# Designing a minibinder for phosphoenolpyruvate protein kinase

The target is phosphoenolpyruvate protein kinase from Alphaproteobacteria, possibly a single domain of it.

Target sequence: MAGLLNHMLSRPVVTGAIKVSLFVGTCLNAINQGSALWHGAGVEWGKVLLNYTVPYLVASYSAAKARKALER

Starting binder: SNEEKKEEAIKLIAKQIDKKAPDETKEPILELVKKMIDTFEEITEEDAKENPDDLSGVDFEIGLDILIAALKAALQ

The two are predicted to dock like this:
């Protein structure tokens, strides 16, 4: 467990997870909230935030797990 | 493969846009998301070249996996 957490906090994993989060979150927000943003109407900002935070956690975990699996 | 996942993601994106977006926004949103996928692929490929021991190629695959899963859930 400790090795996995260290990998999740490492610079390559954090940087990669940020890129993945920005990619996925912006795609999902454009698809789901794009018309609201275009017209300046009722954007669900809680969902906007979740579209970035959830992918970040999944990506950082997945990348850290992959890096930990390569350690011997 | 990443090309197959990319094709699947674009198909699901188009379907979600068709379902949710107003007509005037459908084409701009689709083009934006396609460009974002291509840009993300380019960024991860450049990172892999600069850091050969880094798993930057996995970042693109992870991103596509997460996006596909999210789109499938939304279309249910």
């Amino acid at each position: 467990m400790a090795g996995l957490l260290n990998h999740m906090l490492s610079r390559p994993v954090v940087t990669g997870a940020i890129k993945v989060s920005l990619f996925v979150g912006t795609c999902l927000n454009a698809i789901n909230q794009g018309s609201a943003l275009w017209h300046g109407a009722g954007v669900e900002w809680g969902k906007v935030l979740l579209n970035y935070t959830v992918p970040y956690l999944v990506a950082s975990y997945s990348a850290a797990k992959a890096r930990k699996a390569l350690e011997r | 493969s990443n090309e197959e996942k990319k094709e699947e993601a674009i198909k699901l994106i188009a379907k979600q846009i068709d379902k949710k977006a107003p007509d005037e926004t459908k084409e701009p949103i689709l083009e934006l998301v396609k460009k974002m996928i291509d840009t993300f692929e380019e960024i991860t490929e450049e990172d892999a070249k600069e850091n050969p021991d880094d798993l930057s190629g996995v970042d693109f695959e992870i991103g596509l996996d997460i996006l596909i899963a999210a789109l499938k859930a939304a279309l249910q």

Every structure and binding outcome described here is computed, and none has been measured.

## Around the target's Ile31

Step 1 makes Q16I+L55M in the starting binder, our first template (the best design so far). Binder Gln16 packs against target Ile31 and hydrogen-bonds to Asn32, while binder Leu55 rests on target Arg67 and Leu70. The pair is predicted to be harmless but no improvement, so the template stays. Ile16 keeps the packing without the hydrogen bond, and Met55 touches Leu70 and makes a backbone hydrogen bond to Arg67. Gains and losses may simply cancel.

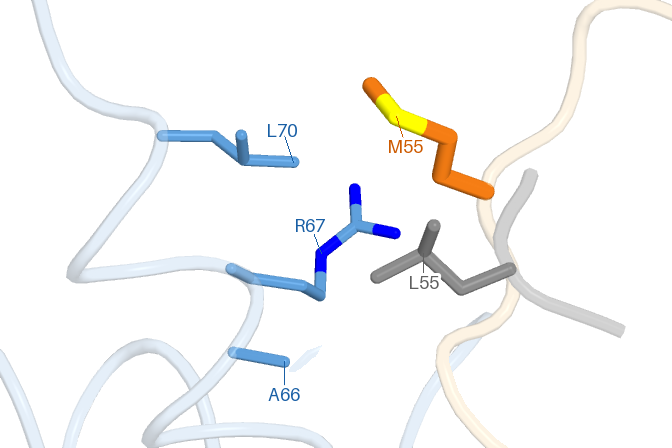
L55M is shown near target Ala66, Arg67 and Leu70, with the old side chain gray, the new one orange and target residues blue. Each close-up shows one of several predicted models, with close polar atoms joined by dashes; the text counts only contacts that most of the models share.

Step 2 tries I17M, at a binder position that only grazes target Ile31. The substitution is predicted to improve binding, and this design becomes the template. Met17 hardly reaches Ile31 either, so its own contacts do not explain the gain. The effect may be indirect, since binder Lys20 now hydrogen-bonds to the backbone of target Asn32, and binder Asp23 to target Ser35.

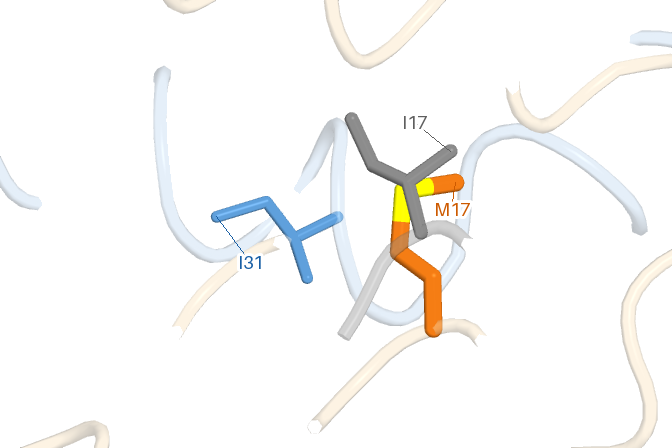
I17M is shown beside target Ile31.

Step 3 combines M17V+M36L. Binder Met17 skims target Ile31, and binder Met36 lies against target Thr26 and Cys27. The result is expected to be a weaker binder and is set aside. Val17 now packs on Ile31 and Leu36 adds target Phe23, but binder Gln16 loses its hydrogen bond to Asn32 and Lys20 changes its hold on that residue. This disturbance may outweigh the extra packing.

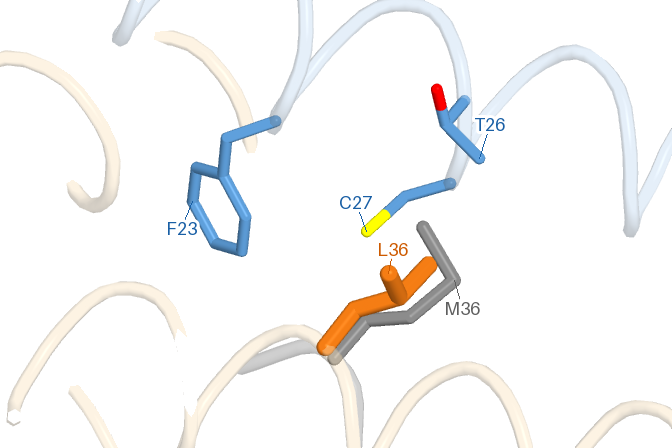
M36L is shown with target Phe23, Thr26 and Cys27.

## The hydrophobic surface from Phe23 to Val58

Step 4 brings I29A+I37L+I66M. Binder Ile29 covers target Ala30 and Gly34, binder Ile37 meets target Phe23, and binder Ile66 nestles among target Val24, Pro55, Val58 and Ala59. Together they are predicted to be very harmful, and none is kept. Ala29 scarcely reaches Ala30, Leu37 has no consistent contact, and Met66 trades Val24 for target Val20. Loosening several hydrophobic contacts at once probably accounts for the large drop.

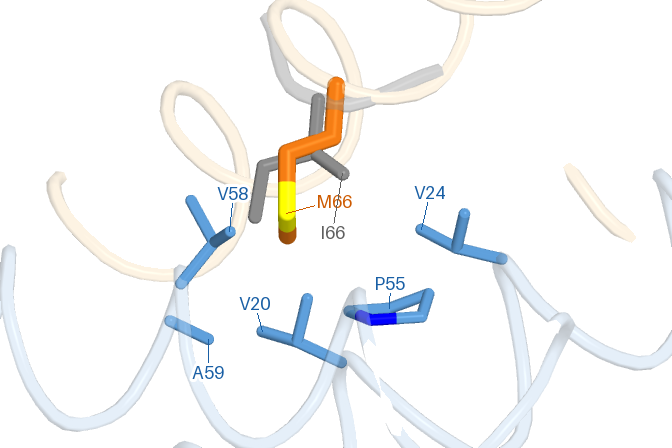
I66M is shown among target Val20, Val24, Pro55, Val58 and Ala59.

In step 5, the substitutions are F40G+L55Y+I66L. Binder Phe40 spans target Lys19, Val20 and Phe23, Leu55 lies along target Ala66, Arg67 and Leu70, and Ile66 sits in the Val24 patch. This set is expected to hurt, leaving the template unchanged. Gly40 only brushes Phe23, Tyr55 replaces the packing with a backbone hydrogen bond to Arg67, and Leu66 misses Val24. Each gives up nonpolar contact, so any could contribute.

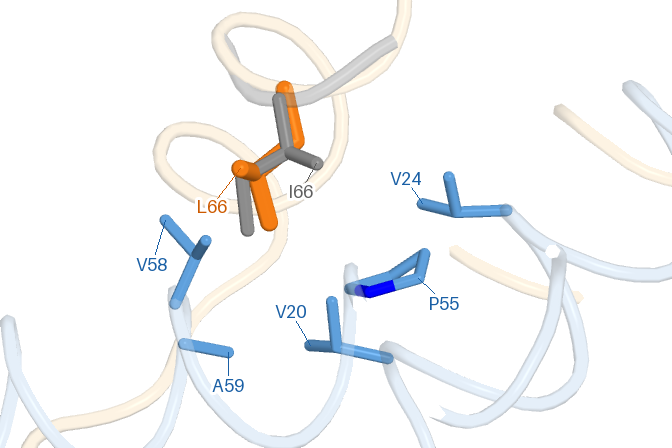
I66L is shown among target Val20, Val24, Pro55, Val58 and Ala59.

Step 6 tests I29F alone, where binder Ile29 touches target Ala30 and Gly34. The substitution is predicted to impair binding and is dropped. Phe29 keeps both partners and reaches target Trp38, but binder Val33 loses target Ile31, and Lys20 loses its bond to the Asn32 backbone. The bulky ring may push its neighbors out of place, so an added contact need not be a gain.

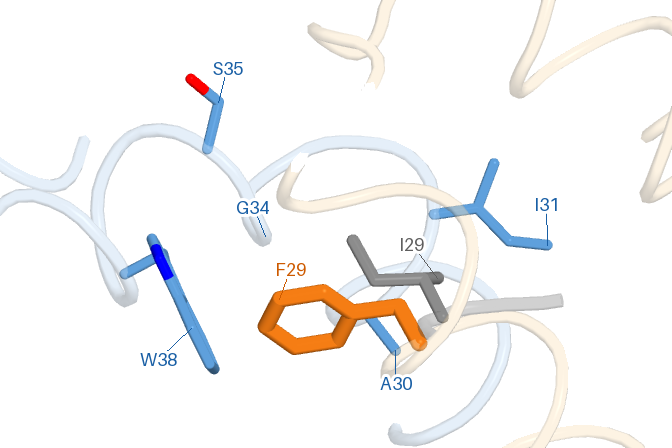
I29F is shown with target Ala30, Ile31, Gly34, Ser35 and Trp38.

Step 7 pairs Q16L+I66Q. Binder Gln16 engages target Ile31 and Asn32, and Ile66 contacts target Val24, Pro55, Val58 and Ala59. A weaker binder is expected, so the template stands. Leu16 makes only glancing contact with its partners, while Gln66 retains just Pro55 and Val58. An amide probably suits this greasy patch poorly, although position 16 may share the blame.

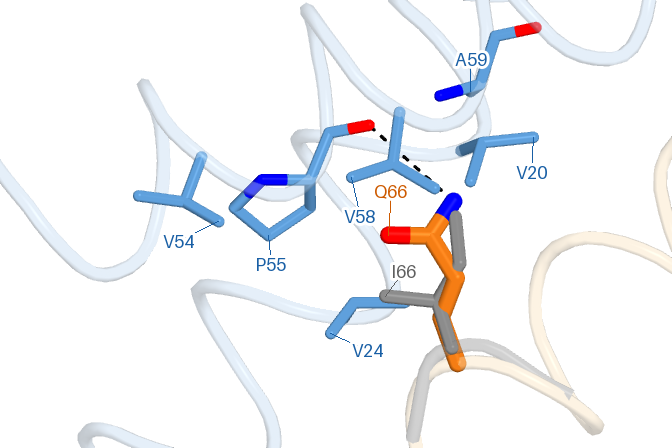
I66Q is shown with target Val20, Val24, Val54, Pro55, Val58 and Ala59.

Step 8 makes P22D+I66Q. Binder Pro22, in a loop, has no stable target contact, whereas Ile66 packs between target Val24 and the Pro55 to Ala59 stretch. The combination is predicted to be harmful and is not adopted. Asp22 hydrogen-bonds to target His39 and Gln66 to the backbone of target Pro55, yet Val24 and Ala59 are again lost, as are the bonds from binder Asp23 and Glu24. The shared result of steps 7 and 8 casts suspicion on Gln66 without isolating it.

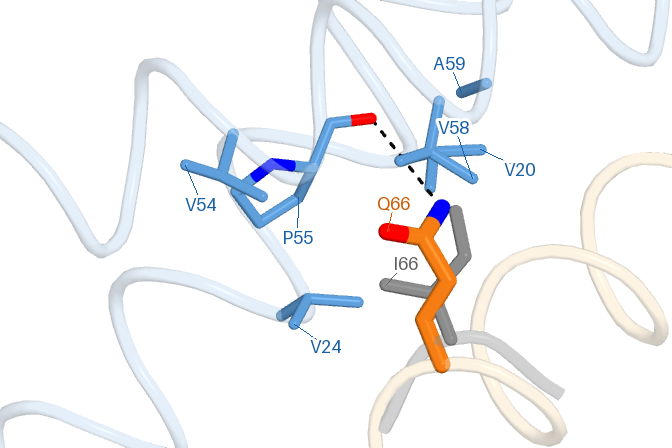
I66Q is shown amid target Val20, Val24, Val54, Pro55, Val58 and Ala59.

Step 9 introduces F40H+L67I. Binder Phe40 rests on target Lys19, Val20 and Phe23, and binder Leu67 on target Phe23, Cys27 and Leu28. The pair is predicted to be harmless, with no gain to displace the template. His40 holds only Phe23, and Ile67 exchanges Leu28 for Val24. A ring against Phe23 and a branched hydrophobic side chain nearby may preserve what matters most.

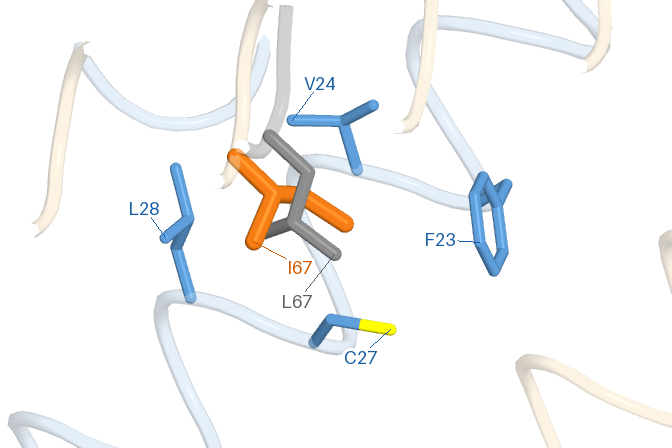
L67I is shown with target Phe23, Val24, Cys27 and Leu28.

## The flanks at Trp38, Lys19 and Arg67

Step 10 applies K20V+T25L+D59R. Binder Lys20 packs on target Asn32 and bonds to its backbone, Thr25 touches target Ser35 and Trp38, and Asp59 skims target Gly16 and Val20. The trio is expected to help and is carried into the new template. Binder Val20 grazes Ile31 and Asn32, Leu25 keeps threonine's partners, and Arg59 packs on target Gly16 and Val20 despite the nearby positive charge of Lys19. Leucine may suit the tryptophan ring better, and arginine's long stem may bridge a gap, but their contributions cannot be separated.

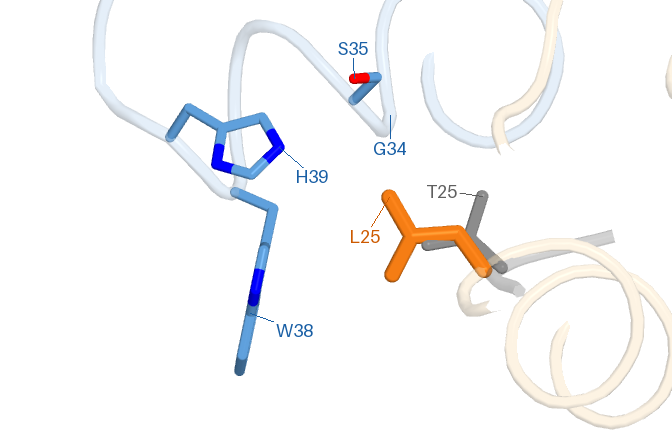
T25L is shown with target Gly34, Ser35, Trp38 and His39.

Step 11 tries I37P+D54L+L64I. Binder Ile37 contacts target Phe23, Asp54 packs and forms a salt bridge with target Arg67, and Leu64 lightly touches Phe23. These are predicted to impair binding severely and are discarded. The binder can no longer be placed reliably, so there are no new contacts to read. Proline may disrupt the binder's second helix, and leucine cannot replace the salt bridge.

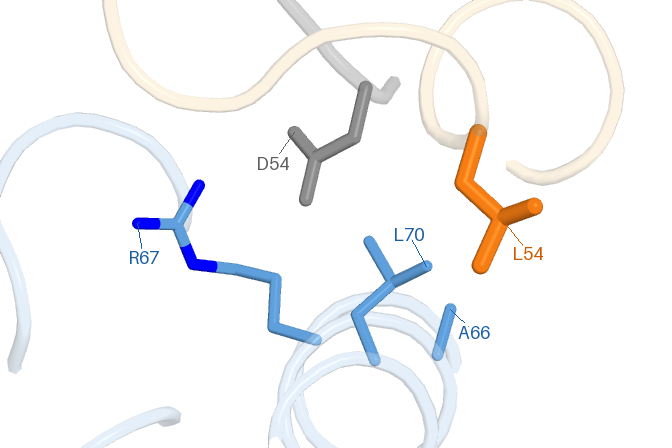
D54L is shown near target Ala66, Arg67 and Leu70.

For step 12, the substitutions are V20I+F40D+R59K. Binder Val20 brushes target Ile31 and Asn32, Phe40 covers target Lys19, Val20 and Phe23, and Arg59 lies over target Gly16 and Val20. The design is expected to be a much weaker binder, and the template remains. No dependable binding arrangement emerges. Asp40 is the likeliest culprit, since it would put a charge against a largely nonpolar surface, but it is not tested alone.

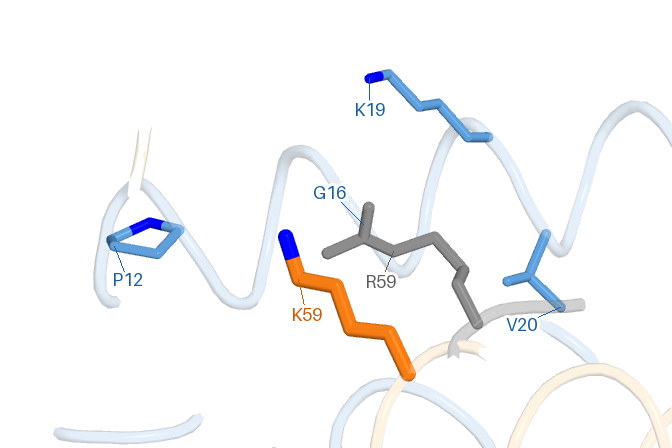
R59K is shown with target Pro12, Gly16, Lys19 and Val20.

Step 13 makes D47N, where binder Asp47 forms a salt bridge with target Lys19. This is expected to hurt, so aspartate stays. Asn47 makes only faint contact with the lysine. Because the two side chains are nearly the same shape, the lost negative charge is the probable cause.

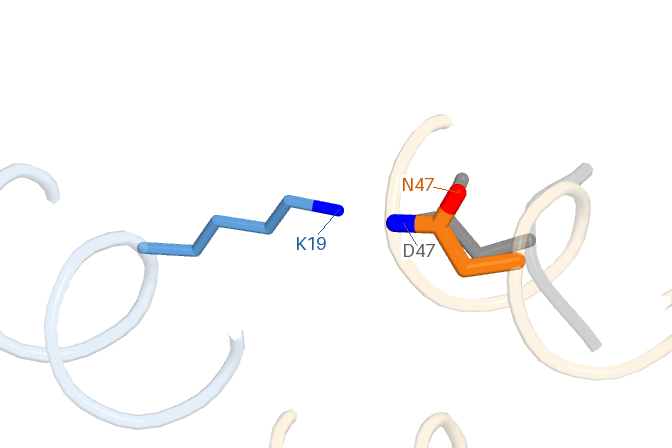
D47N is shown beside target Lys19.

## Around the target's Cys27 and Asn32

Step 14 tests M36L by itself, with binder Met36 lying on target Thr26 and Cys27. It is predicted to be helpful and enters the template. Leu36 has the same partners, so the contacts offer no explanation, though a less flexible side chain may settle more readily. The loss in step 3 may therefore reflect M17V or the different template.

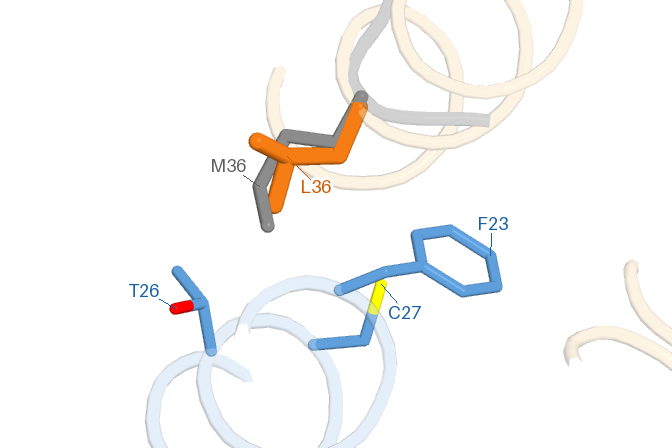
M36L is shown against target Phe23, Thr26 and Cys27.

Step 15 joins Q16L+M17V. Binder Gln16 packs on target Ile31 and hydrogen-bonds to Asn32, while Met17 only just touches Ile31. The pair is predicted to impair binding and is not retained. Both new residues pack on Ile31, but the hydrogen bond disappears and binder Leu71 leaves target Leu28. Step 1 tolerates losing that bond, so it may not be the whole reason. Val17 also appears in step 3 and remains a suspect.

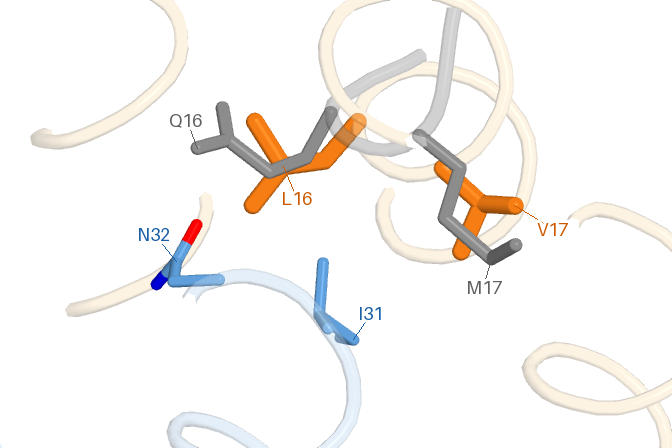
Q16L+M17V is shown with target Ile31 and Asn32.

Step 16 makes P22N+A74Q. Binder Pro22 now rests on target Ser35, and Ala74 has no lasting contact. The result is expected to be a stronger binder and becomes the template. Asn22 makes no regular contact, Gln74 hydrogen-bonds to target Asn32, and binder Leu55 gains target Pro12. The new bond is a plausible reason, though a change in the loop could also contribute.

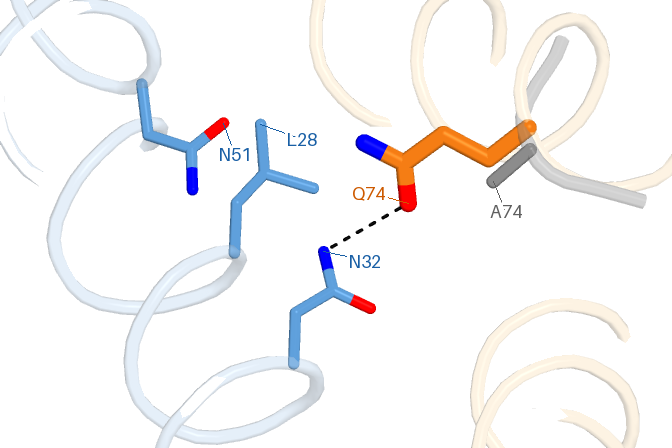
A74Q is shown with target Leu28, Asn32 and Asn51.

## What this target wants

The best design overall is that of step 16, which carries I17M+K20V+P22N+T25L+M36L+D59R+A74Q. It has a confidently modelled interface and is expected to be a far stronger binder than the starting design.

Final binder: SNEEKKEEAIKLIAKQMDKVANDELKEPILELVKKLIDTFEEITEEDAKENPDDLSGVRFEIGLDILIAALKAQLQ

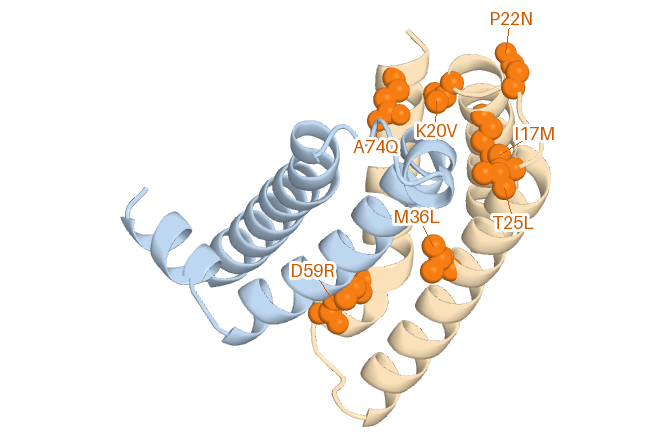
The final complex is shown with the target pale blue, the binder pale orange and side chains that differ from the start as orange spheres.

The predictions favor a closely fitted hydrophobic center. Binder Ile13, Val33, Leu36, Ile37 and Leu67 cover the target helix from Phe23 to Ile31, with Ala70 and Leu71 against target Leu28. Binder Ile66 fills the patch formed by target Val24, Pro55, Val58 and Ala59, and every design replacing it fares worse, though always with other substitutions present. Binder position 40 appears to want a ring against Phe23, and position 29 a medium-sized aliphatic side chain. Methionine is favored at 17, despite its slight contact.

At the edges, the predictions favor acidic binder residues at 47 for target Lys19 and at 53 and 54 for target Arg67, and glutamines at 16 and 74 for target Asn32. Binder Leu25, Leu55 and Arg59 extend the packing toward both ends. They argue against neutralizing Asp47 or putting phenylalanine at 29 and, less certainly, against a polar residue at 66, glycine or aspartate at 40, and proline within the binder's second helix.